Design review of a minibinder against phosphoglycerate mutase

The starting design was a helical minibinder of 63 residues, set against phosphoglycerate mutase from Actinomycetes.

Starting design: MISFEEFKKRALKIYPDLYKDHKDKEEVDELLRILYENAKAGRLNPKSVRSFGVAGDENFKRR

Target: MRWLDVRRHSLTKKGAMRGRGSHLSADGIALARFIGSGVGPYERVVTSSSPRAVETAVAMGFAVDDTVEMPSGYVPGEIPRHAQWDWTEPYQQIADIIRKSRTVAAVAETHRAIWSDTVEGVTEDGSALLIGHGGAIELALVACSPDASHNTWGTPFAHCDGVRLGFTGGRFVSVEFHRAPQSHPRPN

The predicted pose of the binder on its target:
């Protein structure tokens, strides 16, 4: 079994959340540091190229081995921006949209491939860490676990929320949520 | 064991944009000090440890 831990980046400074150069706030550094003290080690650490994602991994206490471009989870007309999600069962809703929309299915598959490639880079029983973004993470997670009971997964990812996935035989076979202790629905 | 200042020089070669584009240089130092302490505690993989010039790769195998 190979293991993949995926985390949404930590809290950012206000007024810069959408722009290039968005950085962690002091609270975001403290939260990531706290989460990082209870996890690892990792044989491989991958983030998006966004400063807030790189900084989250570093604040967790881990060197970044690779950055990858991660497409937005926002799909105009099909998937709202992450902060605007108001679905009662967000993961079941995402699963339904993936089945009905080739555009959303392609975005979800792009992220699933990034997650698969990340965990394939570790040795048996080893672990990888991936730092990503709200919206994209939930799409990818559903794509990685198409037969799961998605209505049991609860809320979207808050900052620093995570999952641990087991990987064997070229596929993800388990999902375990590791919510941050200060988790709340979609803070900006 | 190398000093934090020597570690910082090496880390900024690996992450040139952390310091260059960040408005608060003391936050960058905080991030790098967190990384340095985890390197000393053996929580980084051996490739990262060697890239920073920090000894102790035997500790990485505690999973």
């Amino acid at each position: 079994m190979r293991w993949l831990d995926v985390r949404r980046h930590s809290l950012t400074k206000k007024g810069a959340m959408r722009g290039r150069g968005s950085h962690l706030s002091a609270d975001g550094i403290a939260l990531a540091r706290f989460i990082g003290s209870g996890v690892g080690p990792y044989e491989r650490v991958v983030t998006s190229s966004s400063p807030r994602a790189v900084e989250t991994a570093v604040a967790m206490g881990f060197a970044v081995d690779d950055t990858v471009e991660m497409p937005s989870g926002y799909v105009p007309g099909e998937i709202p921006r992450h902060a605007q999600w108001d679905w009662t069962e967000p993961y079941q809703q995402i699963a339904d949209i993936i089945r009905k929309s080739r555009t959303v299915a392609a975005v979800a598959e792009t992220h699933r491939a990034i997650w698969s490639d990340t965990v394939e880079g570790v040795t048996e029983d080893g672990s990888a860490l991936l730092i990503g973004h709200g919206g994209a993470i939930e799409l990818a997670l559903v794509a990685c676990s198409p037969d799961a009971s998605h209505n049991t997964w609860g809320t979207p990812f808050a900052h620093c929320d995570g999952v641990r996935l087991g990987f064997t035989g070229g596929r993800f076979v388990s999902v375990e949520f590791h919510r941050a202790p200060q988790s709340h629905p979609r803070p900006n | 064991m190398i000093s934090f200042e020597e570690f910082k020089k090496r880390a900024l070669k690996i992450y040139p944009d952390l310091y260059k584009d960040h408005k608060d240089k003391e936050e960058v130092d905080e991030l790098l000090r967190i990384l340095y302490e985890n390197a000393k505690a053996g929580r980084l993989n051996p490739k990262s440890v060697r890239s920073f010039g920090v000894a102790g790769d035997e500790n990485f195998k505690r999973r």

The binder's third helix lay across two target helices, with Leu31, Ile34 and Leu35 covering a largely nonpolar patch that included target Ile29, Val58, Ala59 and the adjoining Phe62. Around it, binder Tyr15, Asn38, Arg43 and Asn45 hydrogen-bonded to the target's backbone, and binder Glu27 paired with target Lys13. The binder's tail rested on target Pro41. All structures and outcomes here were computed from predicted interfaces, and none was measured.

1. With Leu35 changed to Gly, predicted affinity for the target fell sharply. Leu35, in the binder's third helix, had packed against target Phe62 and Ala63, and without it the binder could not be placed reliably. Glycine offers no side chain and tends to loosen a helix, so either effect may have contributed. The starting sequence remained the working design.

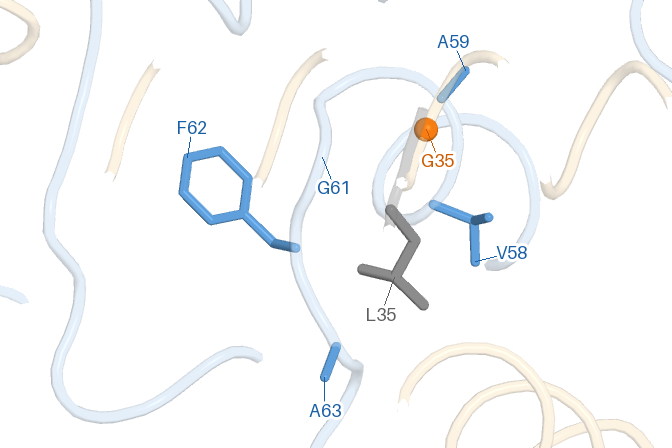
Binder Leu35 to Gly near target Val58, Phe62 and Ala63, with the old side chain in gray, the new residue in orange and target residues in blue. Here and below, any dashes link polar atoms that lie close in one sampled model; the text counts only contacts that most of the models share.

2. After Leu18 to Phe, the binder was predicted to hold the target about as tightly as the working design did. Leu18, in the second helix, had touched target Glu55, while the ring also reached Val54 and Val58. Binder Tyr15 gained those same valines, but binder Phe60 left target Pro41. The broader packing brought no net benefit, and the mutation was not kept.

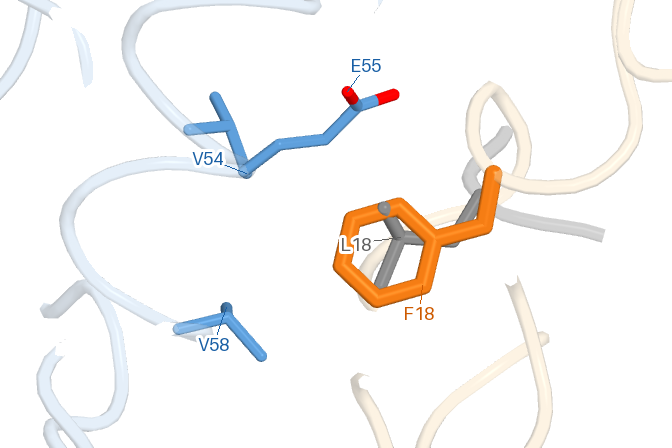
Binder Leu18 to Phe beside target Val54, Glu55 and Val58.

3. Next to the working design, the variant with Leu35 to Ala and Arg62 to His was predicted to bind far worse. No dependable bound arrangement emerged, and both mutations were dropped. Arg62, in the binder's tail, had only grazed target Pro41, so lost leucine packing on target Phe62 and Ala63 seemed the likelier cause. Alanine suits a helix, which hinted that bulk mattered at position 35, although the paired change left this unproven.

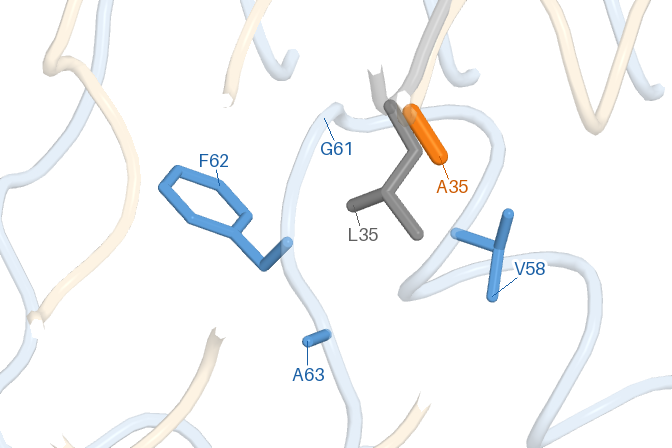
Binder Leu35 to Ala near target Val58, Gly61, Phe62 and Ala63.

4. Relative to the working design, Arg43 to His was expected to bind much more weakly. From the loop after the third helix, Arg43 had hydrogen-bonded to the backbone of target Gly36 and Val39. Histidine is shorter and mostly uncharged, and probably could not span that gap. The variant's position on the target was uncertain, and arginine stayed.

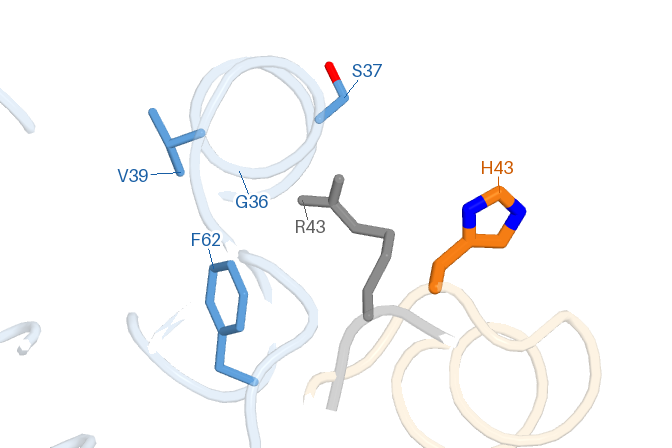
Binder Arg43 to His beside target Gly36, Ser37, Val39 and Phe62.

5. When Leu35 to Ile was combined with Arg43 to Ile, computed affinity dropped steeply. The pair reshaped the side chain against target Phe62 and Ala63 and removed the donor to target Gly36 and Val39, leaving no trustworthy placement. Both binder positions had already proved sensitive alone, so neither could be singled out, and neither mutation was retained.

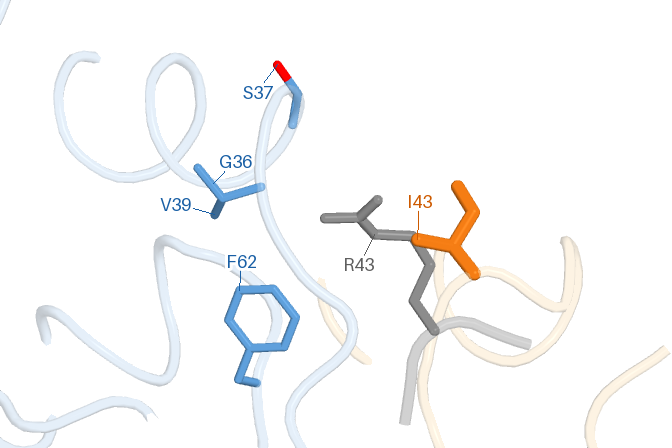
Binder Arg43 to Ile near target Gly36 and Val39, with the variant laid onto the earlier design's pose.

6. After Asn45 to Glu, the modelled binder held on far more loosely than the working design. Asn45, in a binder loop, had hydrogen-bonded to the backbone of target Glu43. Glutamate's side chain cannot donate such a bond, and its charge may have been repelled by target Glu43 and Asp65. The variant found no clear seat and was discarded.

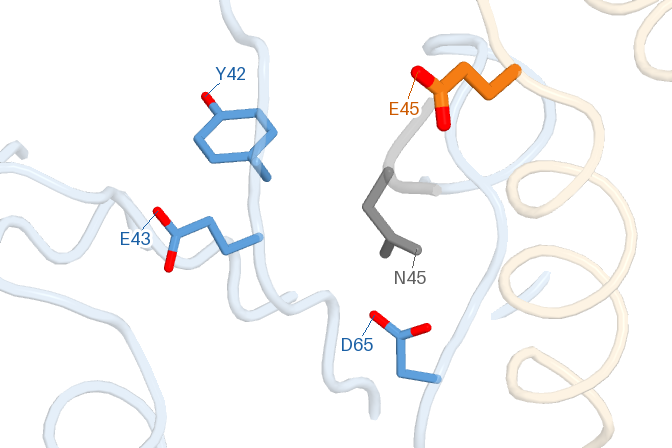
Binder Asn45 to Glu near target Tyr42, Glu43 and Asp65, with the variant overlaid on the earlier design's pose.

7. Next to the working design, the Leu18 to Val variant bound better in the prediction. Valine kept the contact with target Glu55 and added Val54. Phenylalanine had also reached Val54 without benefit, so the gain may have reflected the fit of a compact side chain more than the added contact. Val18 entered the working design.

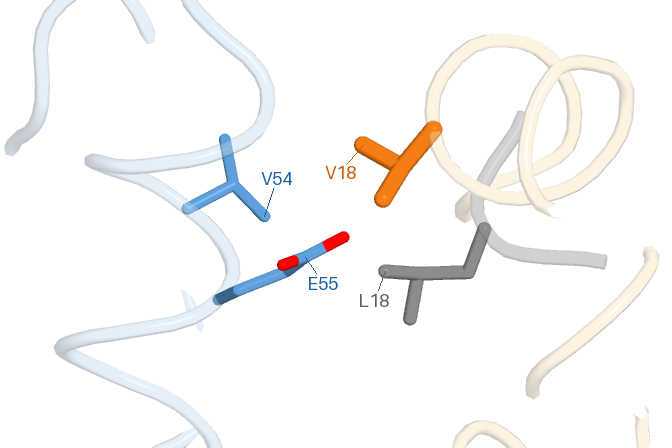
Binder Leu18 to Val beside target Val54 and Glu55.

8. Relative to the working design, Arg62 to Leu was predicted to bind worse. By this stage the tail's Arg62 formed a salt bridge with target Glu43, whereas leucine made no lasting contact. The binder shifted, and its Phe60 came off target Pro41. The charge pair had plausibly helped to tether the tail, and Arg62 was kept.

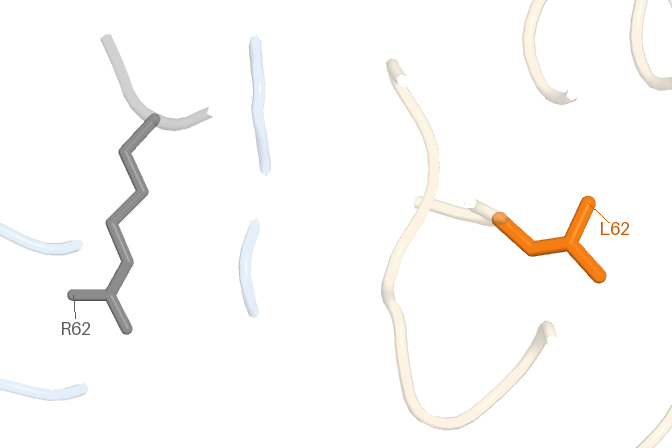
Binder Arg62 to Leu, with the old binder laid onto the new pose and no target residue close enough to draw.

9. With Leu44 changed to Asn, expected affinity decreased greatly. Leu44 had rested on target Phe62 from between binder Arg43 and Asn45, and the variant had no well-defined binding mode. A polar amide in this nonpolar spot may have unsettled the loop that presented both neighbours to the target's backbone. The mutation was set aside.

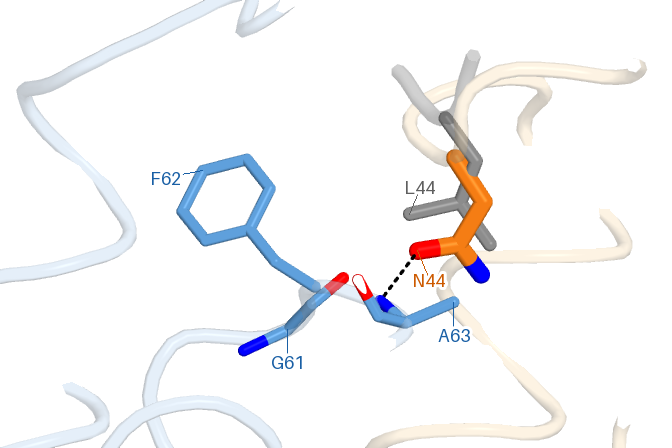
Binder Leu44 to Asn beside target Gly61, Phe62 and Ala63.

10. After Ser48 to Ile, the binder's predicted hold was far looser than the working design's. Ser48, in the fourth helix, had hydrogen-bonded to target Asp65. Isoleucine removed the hydroxyl and would have put a bulky hydrocarbon beside a carboxylate, a likely reason why no convincing complex formed. Serine remained.

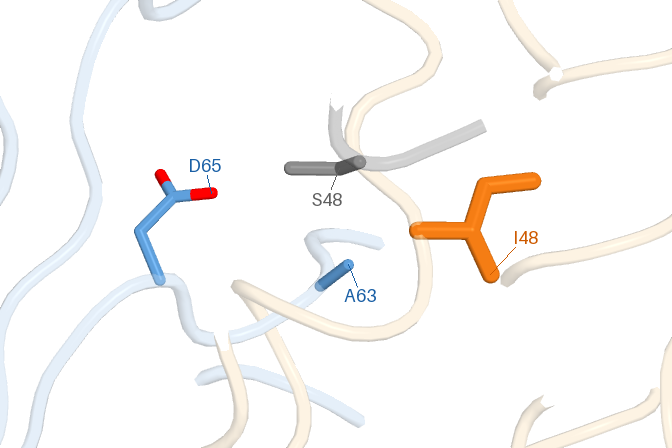
Binder Ser48 to Ile near target Ala63 and Asp65, with the variant placed on the earlier design's pose.

11. Compared with the working design, the Ala11 to Gly variant was computed to bind better. Neither residue, in the binder's first helix, made steady contact with the target, and binder Arg43 lost its hydrogen bond to target Gly36. The contacts did not explain the gain. Gly11 was carried forward alongside Val18.

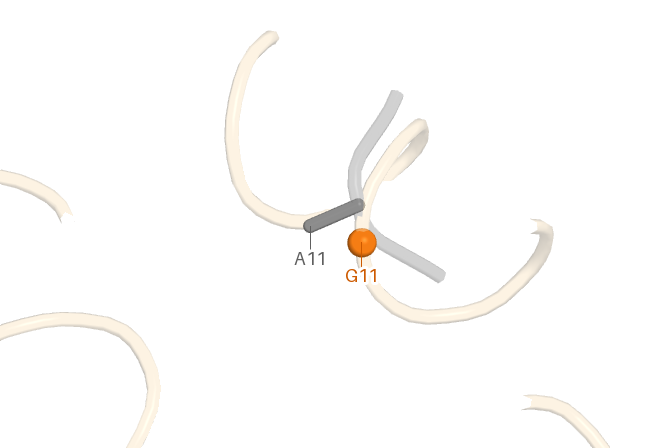
Binder Ala11 to Gly, with no target residue near enough to draw.

12. Relative to the working design, Leu31 to Arg was expected to bind far worse. Leu31, in the third helix, had nestled among target Ile29, Glu55, Val58 and Ala59. Burying a long, charged side chain there probably cost more than any pairing with Glu55 could repay. The variant could not be positioned with confidence and was rejected.

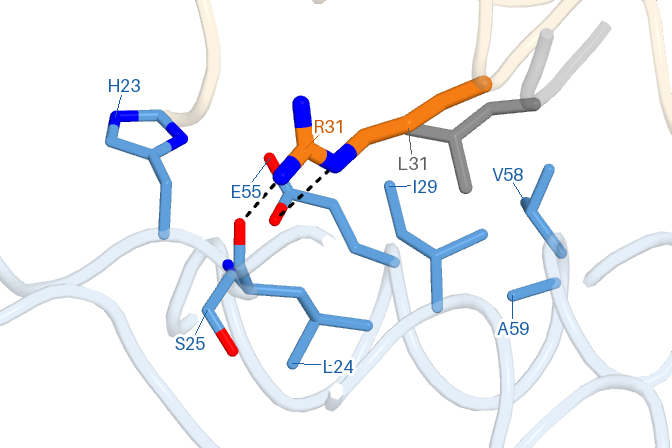
Binder Leu31 to Arg among target residues including Ile29, Glu55, Val58 and Ala59.

13. With Glu27 changed to Gln, predicted affinity increased. This third-helix residue exchanged its salt bridge with target Lys13 for a hydrogen bond and still lay against target Ile29. A neutral amide may have been cheaper to shield from water beside that isoleucine while still satisfying the lysine. Gln27 joined the working design.

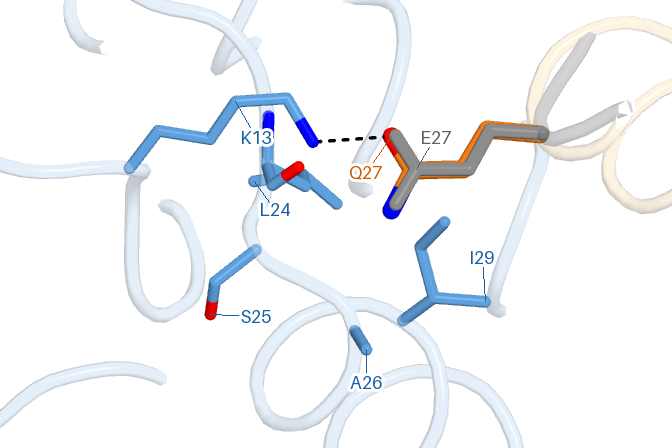
Binder Glu27 to Gln near target Lys13, Ala26 and Ile29.

14. After Ser48 to Asn and Lys61 to Tyr, the binder was modelled as holding on more loosely than the working design. Asn48 preserved the hydrogen bond to target Asp65 and added packing on Ala63. In the tail, Tyr61 lost the lysine's salt bridge and packing with target Glu43 and its hydrogen bond to target Thr123. Binder Leu35 also left target Val58, and binder Asn45 lost its bond to the Glu43 backbone. The contacts pointed toward the lysine's removal, but no variant isolated it, and both mutations were dropped.

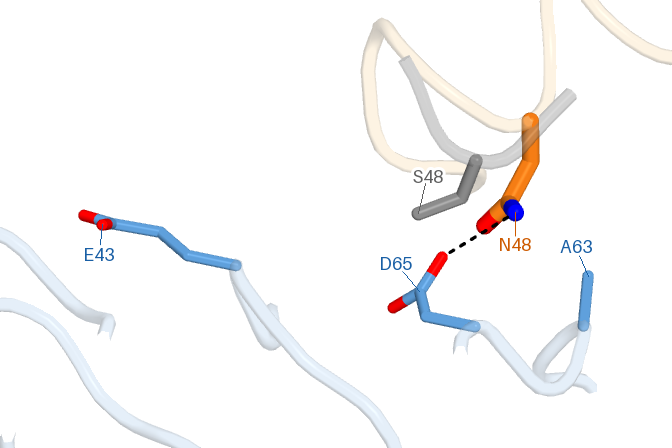
Binder Ser48 to Asn beside target Glu43, Ala63 and Asp65.

15. Next to the working design, the variant with Tyr19 to Phe and Leu44 to Val was predicted to bind better. In the second helix, Phe19 packed against target Val58, where tyrosine had made no steady contact, while binder Leu31 lost touch with that valine. Val44 gave up target Phe62 and only brushed Gly61 and Ala63, suggesting that polarity, more than lost packing, had been the trouble with Asn44. Both mutations were kept, though their contributions could not be separated.

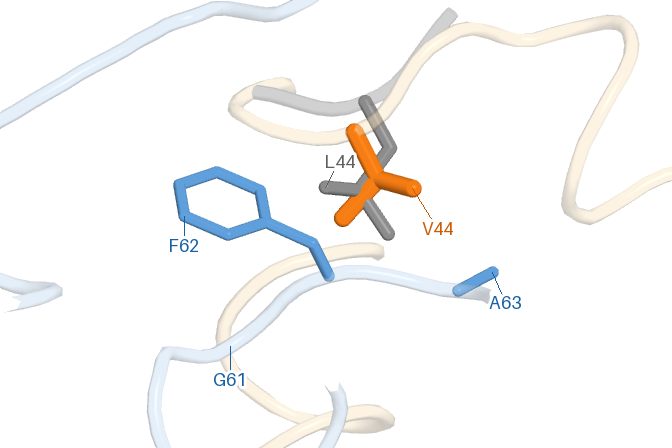
Binder Leu44 to Val beside target Gly61, Phe62 and Ala63.

The best design overall combined Ala11 to Gly, Leu18 to Val, Tyr19 to Phe, Glu27 to Gln and Leu44 to Val. It was predicted to bind far better than the start, with a confidently modelled interface.

Final design: MISFEEFKKRGLKIYPDVFKDHKDKEQVDELLRILYENAKAGRVNPKSVRSFGVAGDENFKRR

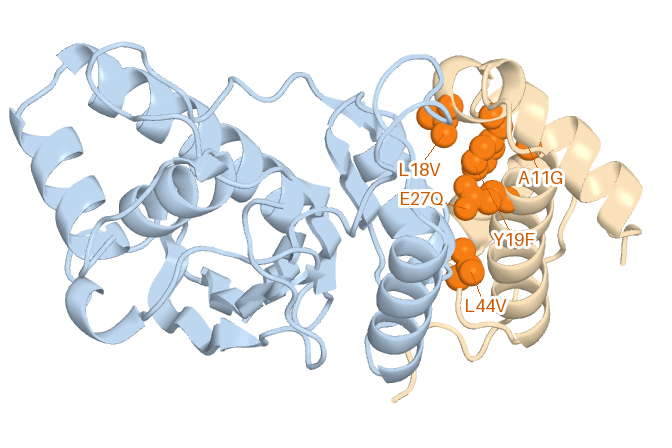
The whole final complex, with the target in pale blue, the binder in pale orange and side chains that differ from the start as orange spheres.

The predictions favored a nonpolar centre, with binder Leu31 and Leu35 covering target Ile29, Val58, Ala59, Phe62 and Ala63. Beside it they preferred a compact valine at binder position 18 and a neutral amide at 27, along with Phe19 and Val44 as a pair. Gly11 helped for reasons the contacts did not reveal.

At the rim they favored hydrogen-bond donors: binder Arg43 and Asn45 for the target's backbone, and Ser48 for target Asp65. Positive charge in the tail appeared to suit target Glu43, with cleaner evidence for binder Arg62 than for Lys61. The binder changes to avoid, on these predictions, were stripping the side chain from 35, burying a charge at 31, shortening 43, making 44 polar or 45 acidic, and placing a bulky nonpolar residue at 48 or 62.